# Minibinder mutations against an Actinomycetes deaminase-reductase domain protein

The target is a bacterial bifunctional deaminase-reductase C-terminal domain-containing protein from Actinomycetes.

Target sequence: MGHNLPKVIITTTASIDGRITLSRDARLIQPEAARRWATMKPDGADELLGSRRAEHGATVTIEGSGSFVDDDGPPIVLPNPELPESELRRDVIPRRTPLWFVVADSRGRVDWSFTGDDTTSLLILVCDATPLGYLQLLRDKGISYLNAGREQVDLEEGLAKIAATLGAHTVVADSGGTFNAALLRAGLVDEIDVVILPGLIGGTGTPSIMDGNPLGSTGLPIRTELIDAQITPTGMVRTRYRVINESGPKAEQRV

Starting minibinder sequence: KPESADELYENFWEFFDKLMFDLRKMKKEGFSKEEIKEEFLRQAKKFIKKRREYYGSEDPEVFSILRHAIQALYREMKKMLEEK

Here is the predicted structure of the unmutated complex.
Amino acid sequence: MGHNLPKVIITTTASIDGRITLSRDARLIQPEAARRWATMKPDGADELLGSRRAEHGATVTIEGSGSFVDDDGPPIVLPNPELPESELRRDVIPRRTPLWFVVADSRGRVDWSFTGDDTTSLLILVCDATPLGYLQLLRDKGISYLNAGREQVDLEEGLAKIAATLGAHTVVADSGGTFNAALLRAGLVDEIDVVILPGLIGGTGTPSIMDGNPLGSTGLPIRTELIDAQITPTGMVRTRYRVINESGPKAEQRV
Amino acid sequence: KPESADELYENFWEFFDKLMFDLRKMKKEGFSKEEIKEEFLRQAKKFIKKRREYYGSEDPEVFSILRHAIQALYREMKKMLEEK
């Protein structure tokens, strides 16, 4: 009964002021941006940052598609559907591996070059609004996908399907602040695991650990409870907080 | 000894420049788009495999970096194939 949803842990790395990149326009895959980011990284950073998925025992990572496309870039060219809609809209898992890399892509914006290897497979969360041509593209490339939601991917339904179909007990979300906000505000997150690098970035609009719409006039901050704090000799702080969900499927109430 | 994430980014860009140069050369020599895409995938898989063996375990940050980087390179290769 209590196994409808997996444990969801957000992992992120941020500056002291909570920024996850240098600016809205900086891409950490570019050498200039990566080099500038790295000036905050003391010795031992890579070992600490690199252990978190395995330490949490997660067999699934999840991200939003925004990490892989420019917001205002052109849509990809899609094939014509070859299969009937009813066939394309079913859940499809053509191969299984111990580890999964999941991406939510409501609009079908990413044309994938790699679909996995011997240990890890790509899986796309799609929805009823996802173009049939995109589902055909996924079929042509042998990419797994699960249908969850109507106008956009429903993350609760998607996570429930991930648990049920992949046997996933723990999922790590290692994504941007908008995706993190979507998970947090839906009441889907159990823990947030943050490594704080010794640096300050600043800037209005610089991407942060949690972005999304501003808190409404009656909104309350999401409360947390400290699980653990680790201080390194080189000046990093790792904090793990349990998320106290007051709404959504992981809400804790009522005694 | 394991690469830092900084070294991984720099090594990736060196790999990227070399691969793009080689793929442009293949296009000039008359290889098909399909042959060039297959060579891209072969070299990219090899680069990823080498880095995973070097680290010895799955590292979510390193693996995420590699996937994002290879996906960006794939987009650039596709743009190159459509030139003239």

Every structure and binding outcome here is computed, and none is measured.

1. What happens to affinity when Glu58Leu is introduced into the starting binder? Predicted affinity falls. The binder's loop residue Glu58 lies at the fringe of target Arg53, Leu99 and Thr119, and the leucine variant cannot be placed reliably. A negative charge near Arg53 may help even without close contact. The start remains the running best.

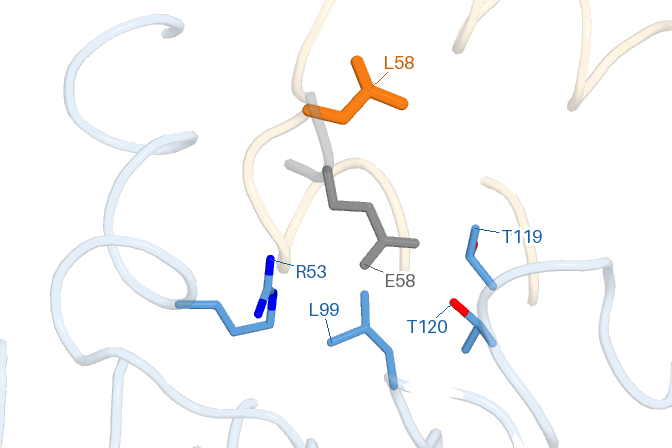
Glu58Leu laid onto the earlier pose, with the old side chain gray, the new one orange, and target Arg53, Leu99 and Thr119 blue. Throughout, dashed lines are the polar contacts of just the one model drawn; a bond that most other predictions lack is treated as absent in the text.

2. Can you tell me whether Ala44Tyr+Gln71His loses or gains affinity relative to the running best? It is predicted to lose affinity. Binder Ala44, in helix 2, rests on target Phe114, while Gln71, in helix 3, hydrogen-bonds to the target backbone at Asp111 and Ser113. The variant has no dependable pose. Tyrosine may crowd the site, or histidine may miss those bonds.

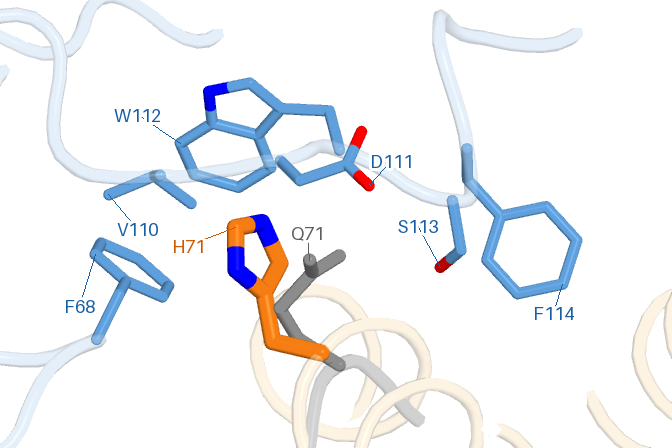
Gln71His laid onto the earlier pose, beside target Phe68 and Val110 through Phe114.

3. Would Glu58Gln be preferred over the running best for engaging the target? No, the running best is predicted to bind better. Glutamine keeps the shape of the glutamate near target Arg53 but removes its charge, and again no convincing pose emerges. Together with leucine, this suggests that the charge matters.

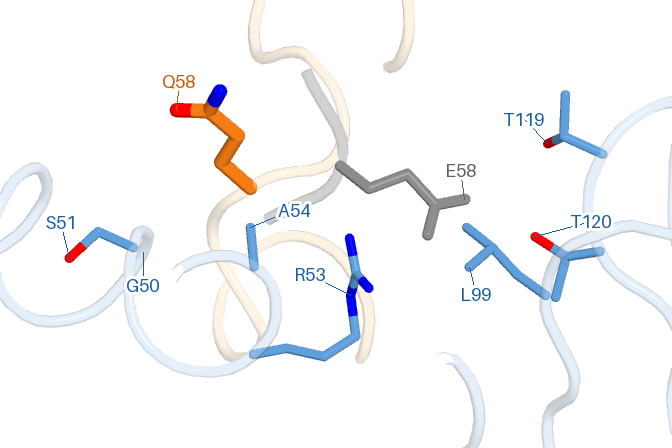
Glu58Gln laid onto the earlier pose, near target Arg53, Leu99 and Thr119.

4. Tighter or looser binding after Glu3Phe? Much tighter, by prediction. In the binder's opening loop, Glu3 has no lasting contact, and phenylalanine only grazes target Asp46. Elsewhere, binder Arg67 gains a salt bridge to target Glu63, and binder Phe63 meets target Phe114. Removing an acid near Asp46 may ease repulsion, though such light contact hardly explains so large a gain. The mutation is carried forward.

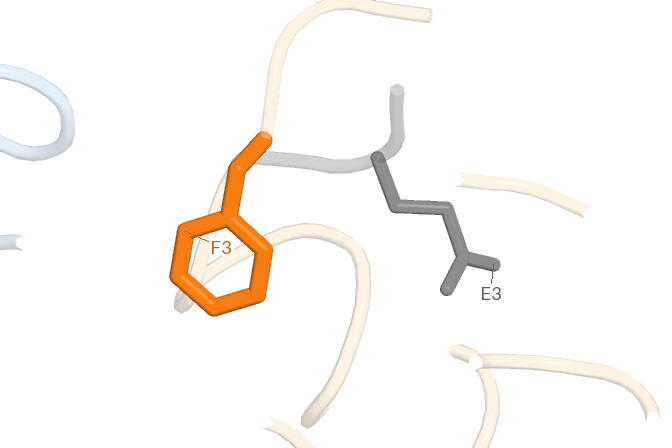
Glu3Phe with the old binder laid onto the new pose, and no target residue near enough to draw.

5. Would Arg67Leu bind more weakly than the running best, or more strongly? Far more strongly, the model says. In helix 3, Arg67 forms salt bridges with target Glu63 and Asp174 while lying against Phe68 and Phe101. Leucine gives up the bridges, keeps those rings and adds target Trp112 and Phe114 as the pose shifts. This aromatic pocket seems to prefer a hydrocarbon to a charge. Leu67 joins the running best.

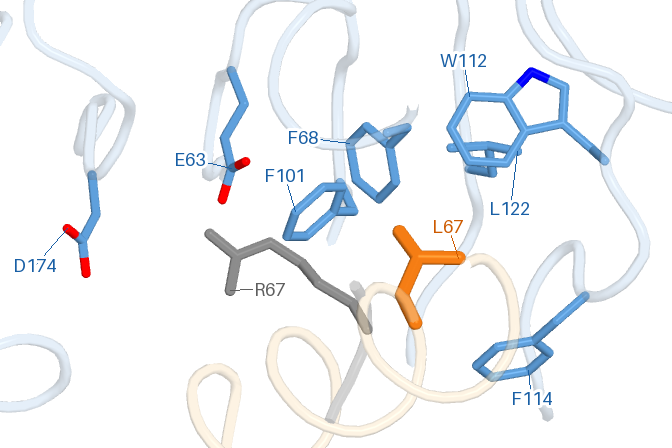
Arg67Leu among target Glu63, Phe68, Phe101, Trp112, Phe114 and Asp174.

6. Is Glu10Tyr+Phe63Tyr likely to gain or lose affinity? It is expected to lose affinity. In helix 1, Tyr10 forfeits the glutamate's salt bridge to target Arg35. In helix 3, Tyr63 keeps the phenylalanine's contacts with target Phe101, Phe114, Gly116 and Thr120. Burying its hydroxyl may be costly, but this pair cannot separate the two effects.

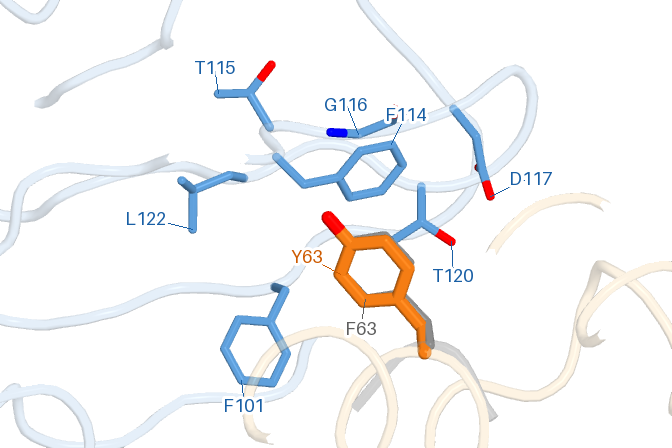
Phe63Tyr against target Phe101, Phe114, Gly116 and Thr120.

7. What does Arg52Phe do to affinity? Computed affinity falls steeply. From helix 2, Arg52 makes a salt bridge to target Asp117 and hydrogen bonds to Thr119 and Thr120. Phenylalanine leans on target Phe114 and Asp117 but offers neither charge nor hydrogen-bond donors, which this polar loop appears to need.

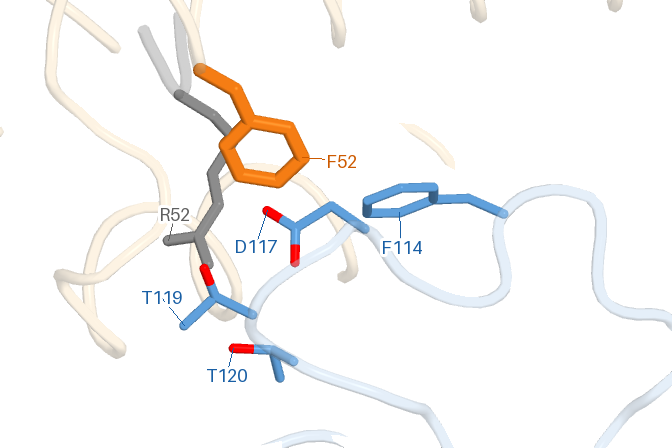
Arg52Phe beside target Phe114, Asp117, Thr119 and Thr120.

8. Who can tell me whether Asp59Asn+Pro60Met loses or gains affinity? It gains predicted affinity. Pro60, at the start of helix 3, meets target Arg53 through a backbone hydrogen bond; methionine instead nestles against Arg53, Leu99, Phe101 and Thr120. In the binder's adjoining loop, Asn59 brushes target Gly50, whereas aspartate has no stable partner. The added packing is a plausible cause, though neither mutation is tested alone. Both are carried forward.

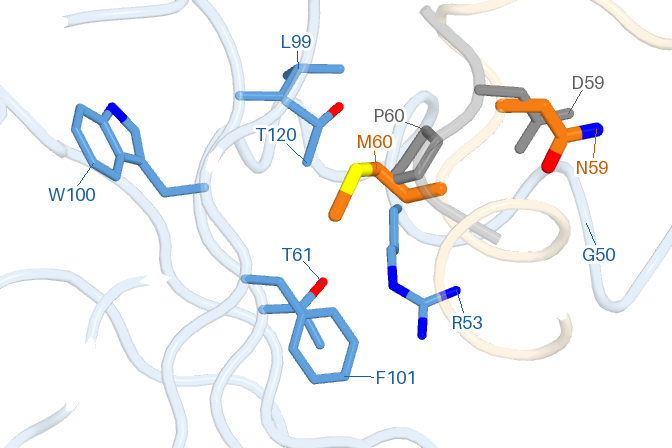
Asp59Asn+Pro60Met near target Gly50, Arg53, Leu99, Phe101 and Thr120.

9. Would you prefer Lys79Arg over the running best? No; neither is predicted to bind better. Late in helix 3, Lys79 pairs with target Asp70 and Asp72. Arginine keeps the Asp70 bridge but comes near the positive target Arg27. Either base seems adequate at this acidic loop, and lysine stays.

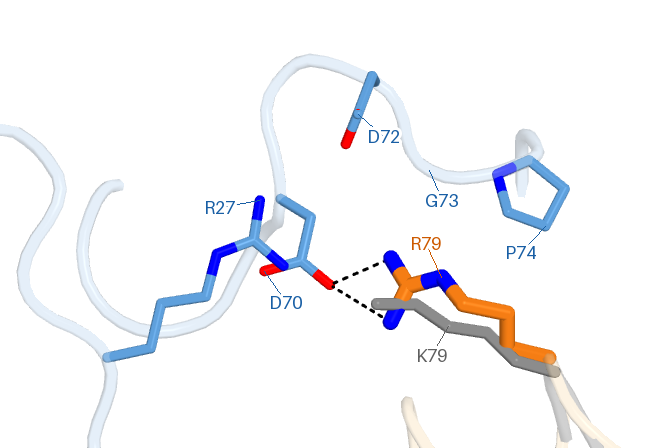
Lys79Arg near target Arg27, Asp70 and Asp72.

10. Does Glu10Phe make binding tighter or looser? Neither, really, in the model. The binder's salt bridge to target Arg35 disappears, and phenylalanine finds no lasting partner. That bridge looks dispensable, which turns suspicion toward Phe63Tyr in trial 6. The running best keeps Glu10.

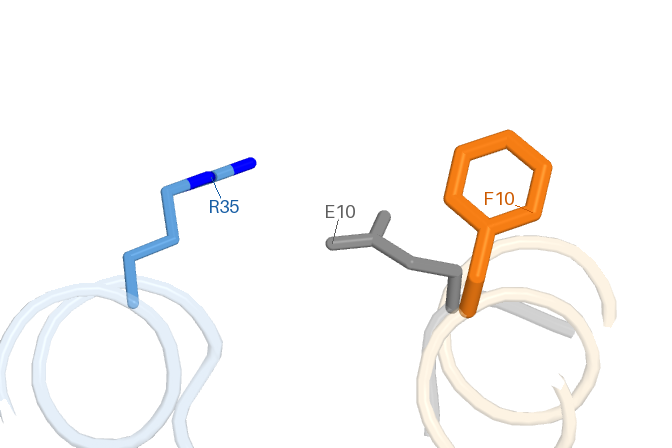
Glu10Phe beside target Arg35.

11. Would Leu67Asp make a weaker binder or a stronger one? Much weaker, by prediction. Aspartate still touches target Phe101 and Phe114 but loses leucine's contacts with Phe68 and Trp112. A short, charged side chain probably underfills the pocket and sheds its water with little in return.

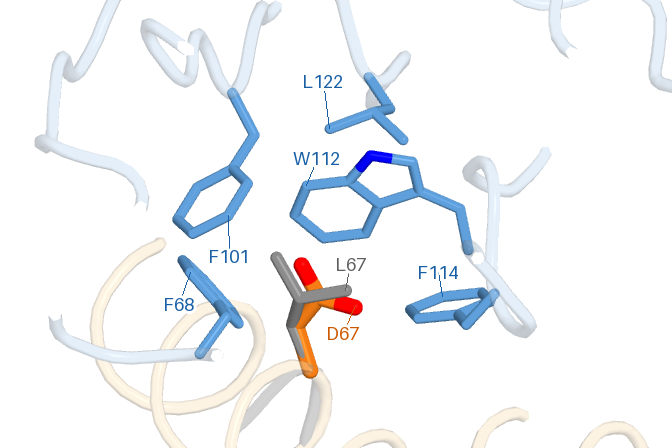
Leu67Asp among target Phe68, Phe101, Trp112 and Phe114.

12. How would you assess Trp13Phe+Glu58Asp, as a gain or a loss? Likely neither; modelled affinity holds. In helix 1, Trp13 hydrogen-bonds to the backbone of target Leu28 and rests on Pro31, Ala34 and Arg35. Phenylalanine loses that bond but covers target Ile29, Gln30, Pro31 and Ala34. Binder Asp58 skims target Leu99 and preserves the negative charge, consistent with trials 1 and 3. Neither mutation is kept.

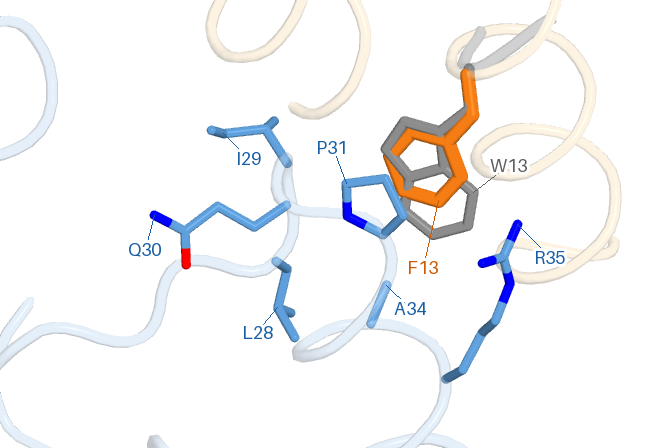
Trp13Phe against target Leu28, Ile29, Gln30, Pro31, Ala34 and Arg35.

13. What happens to affinity with Glu10Gln? Predicted affinity holds steady. Glutamine drops the salt bridge to target Arg35 and forms nothing stable in its place. With both an amide and a ring tolerated, binder position 10 seems to contribute little. The running best is unchanged.

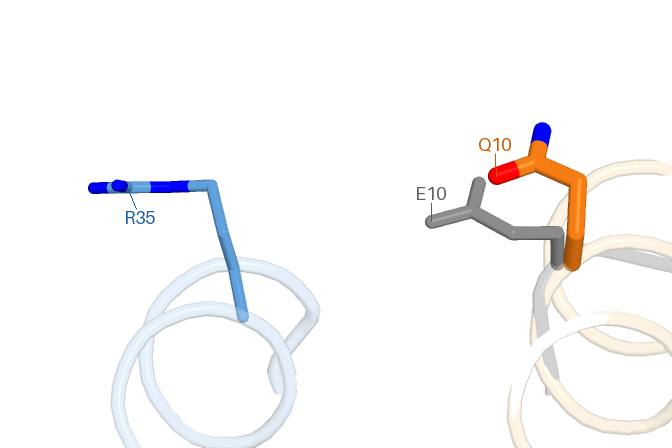
Glu10Gln beside target Arg35.

14. Could you tell me whether Ala5Glu loses or gains affinity? Neither gain nor loss is predicted. At the start of helix 1, both residues use their backbone to hydrogen-bond with target Asp46. Glutamate adds a salt bridge to target Lys41 but also presses its charge toward Asp46, so attraction and repulsion may cancel. Alanine stays.

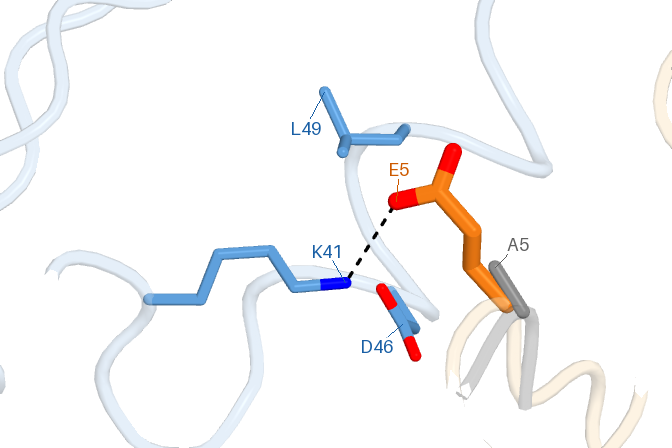
Ala5Glu near target Lys41, Asp46 and Leu49.

15. Would Phe63Asn be the better choice for engaging the target? No, the running best is computed to bind better. Binder Phe63 spans target Phe101, Phe114, Gly116 and Thr120, whereas asparagine reaches only Phe101. The small polar amide presumably leaves much of this hydrophobic patch uncovered.

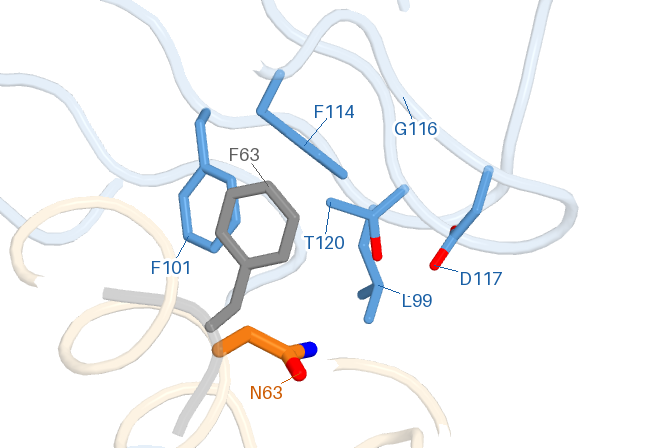
Phe63Asn beside target Phe101, Phe114, Gly116 and Thr120.

16. Tighter or looser after Trp13Phe alone? About the same, by prediction. The hydrogen bond to target Leu28 goes again, and the smaller ring settles on Ile29, Gln30, Pro31 and Ala34. Aromatic packing appears sufficient here without the indole's hydrogen bond. Tryptophan is retained.

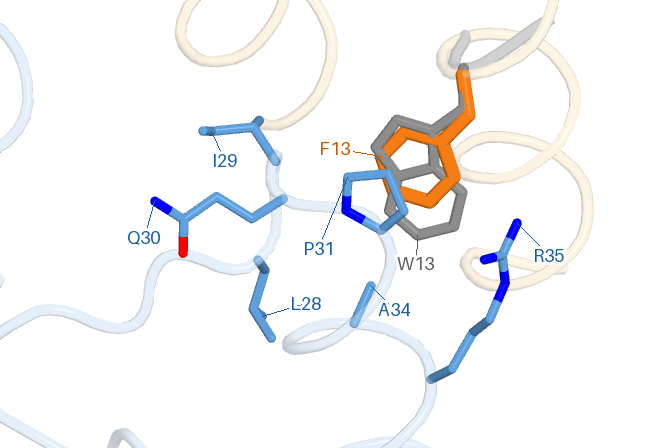
Trp13Phe with target Leu28 through Pro31, Ala34 and Arg35.

17. Would Ile70Arg+Ala72Phe bind more weakly or more strongly? Far more weakly, the model says. Both original helix 3 residues touch the target only lightly. Arg70 now hydrogen-bonds to target Ser113 and lies against Phe114, while Phe72 presses on target Ile29 and Gln30. Binder helix 1 meanwhile loses contacts with target Leu28. The extra bulk may disturb the fit, but the contacts do not clearly explain the drop or single out either mutation.

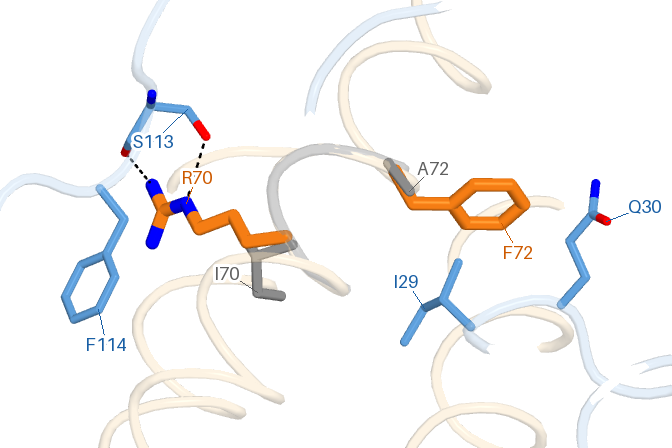
Ile70Arg+Ala72Phe near target Ile29, Gln30, Ser113 and Phe114.

18. Is Leu67Ile likely to gain or lose affinity? Likely neither; predicted affinity holds. Like leucine, isoleucine contacts target Phe68, Phe101, Trp112 and Phe114. Set beside arginine and aspartate, this suggests that hydrophobicity and size matter more than where the side chain branches. Leucine stays.

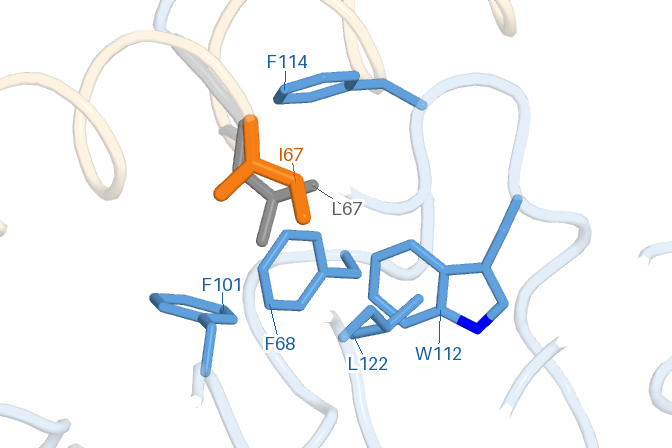
Leu67Ile among target Phe68, Phe101, Trp112 and Phe114.

The overall best is the design from trial 8, carrying Glu3Phe+Asp59Asn+Pro60Met+Arg67Leu, and it is predicted to bind far better than the start.

Its sequence: KPFSADELYENFWEFFDKLMFDLRKMKKEGFSKEEIKEEFLRQAKKFIKKRREYYGSENMEVFSILLHAIQALYREMKKMLEEK

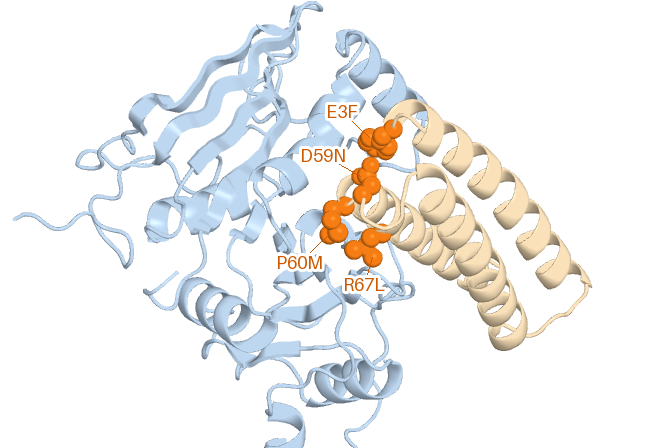
The final complex, with the target pale blue, the binder pale orange and the side chains that differ from the start as orange spheres.

So what does this target want from a binder? The predictions favor a hydrophobic face on helix 3, set against target Phe68, Phe101, Trp112 and Phe114. That means leucine or isoleucine at binder position 67, phenylalanine at 63, and methionine at 60, which is tested only alongside Asn59. Around this core they favor binder Arg52 facing target Asp117, an acid at binder position 58, and phenylalanine over glutamate at position 3. Binder Gln71, bonded to the target backbone, also looks worth keeping, although it is never changed alone. Binder positions 5, 10, 13 and 79 are more forgiving.

The predictions argue against a charge at binder position 67, a small polar residue at 63, a neutral one at 58, or a hydrophobic ring at 52. They also disfavor the bulkier pairs tried at 44 and 71 and at 70 and 72, the latter despite its new contacts.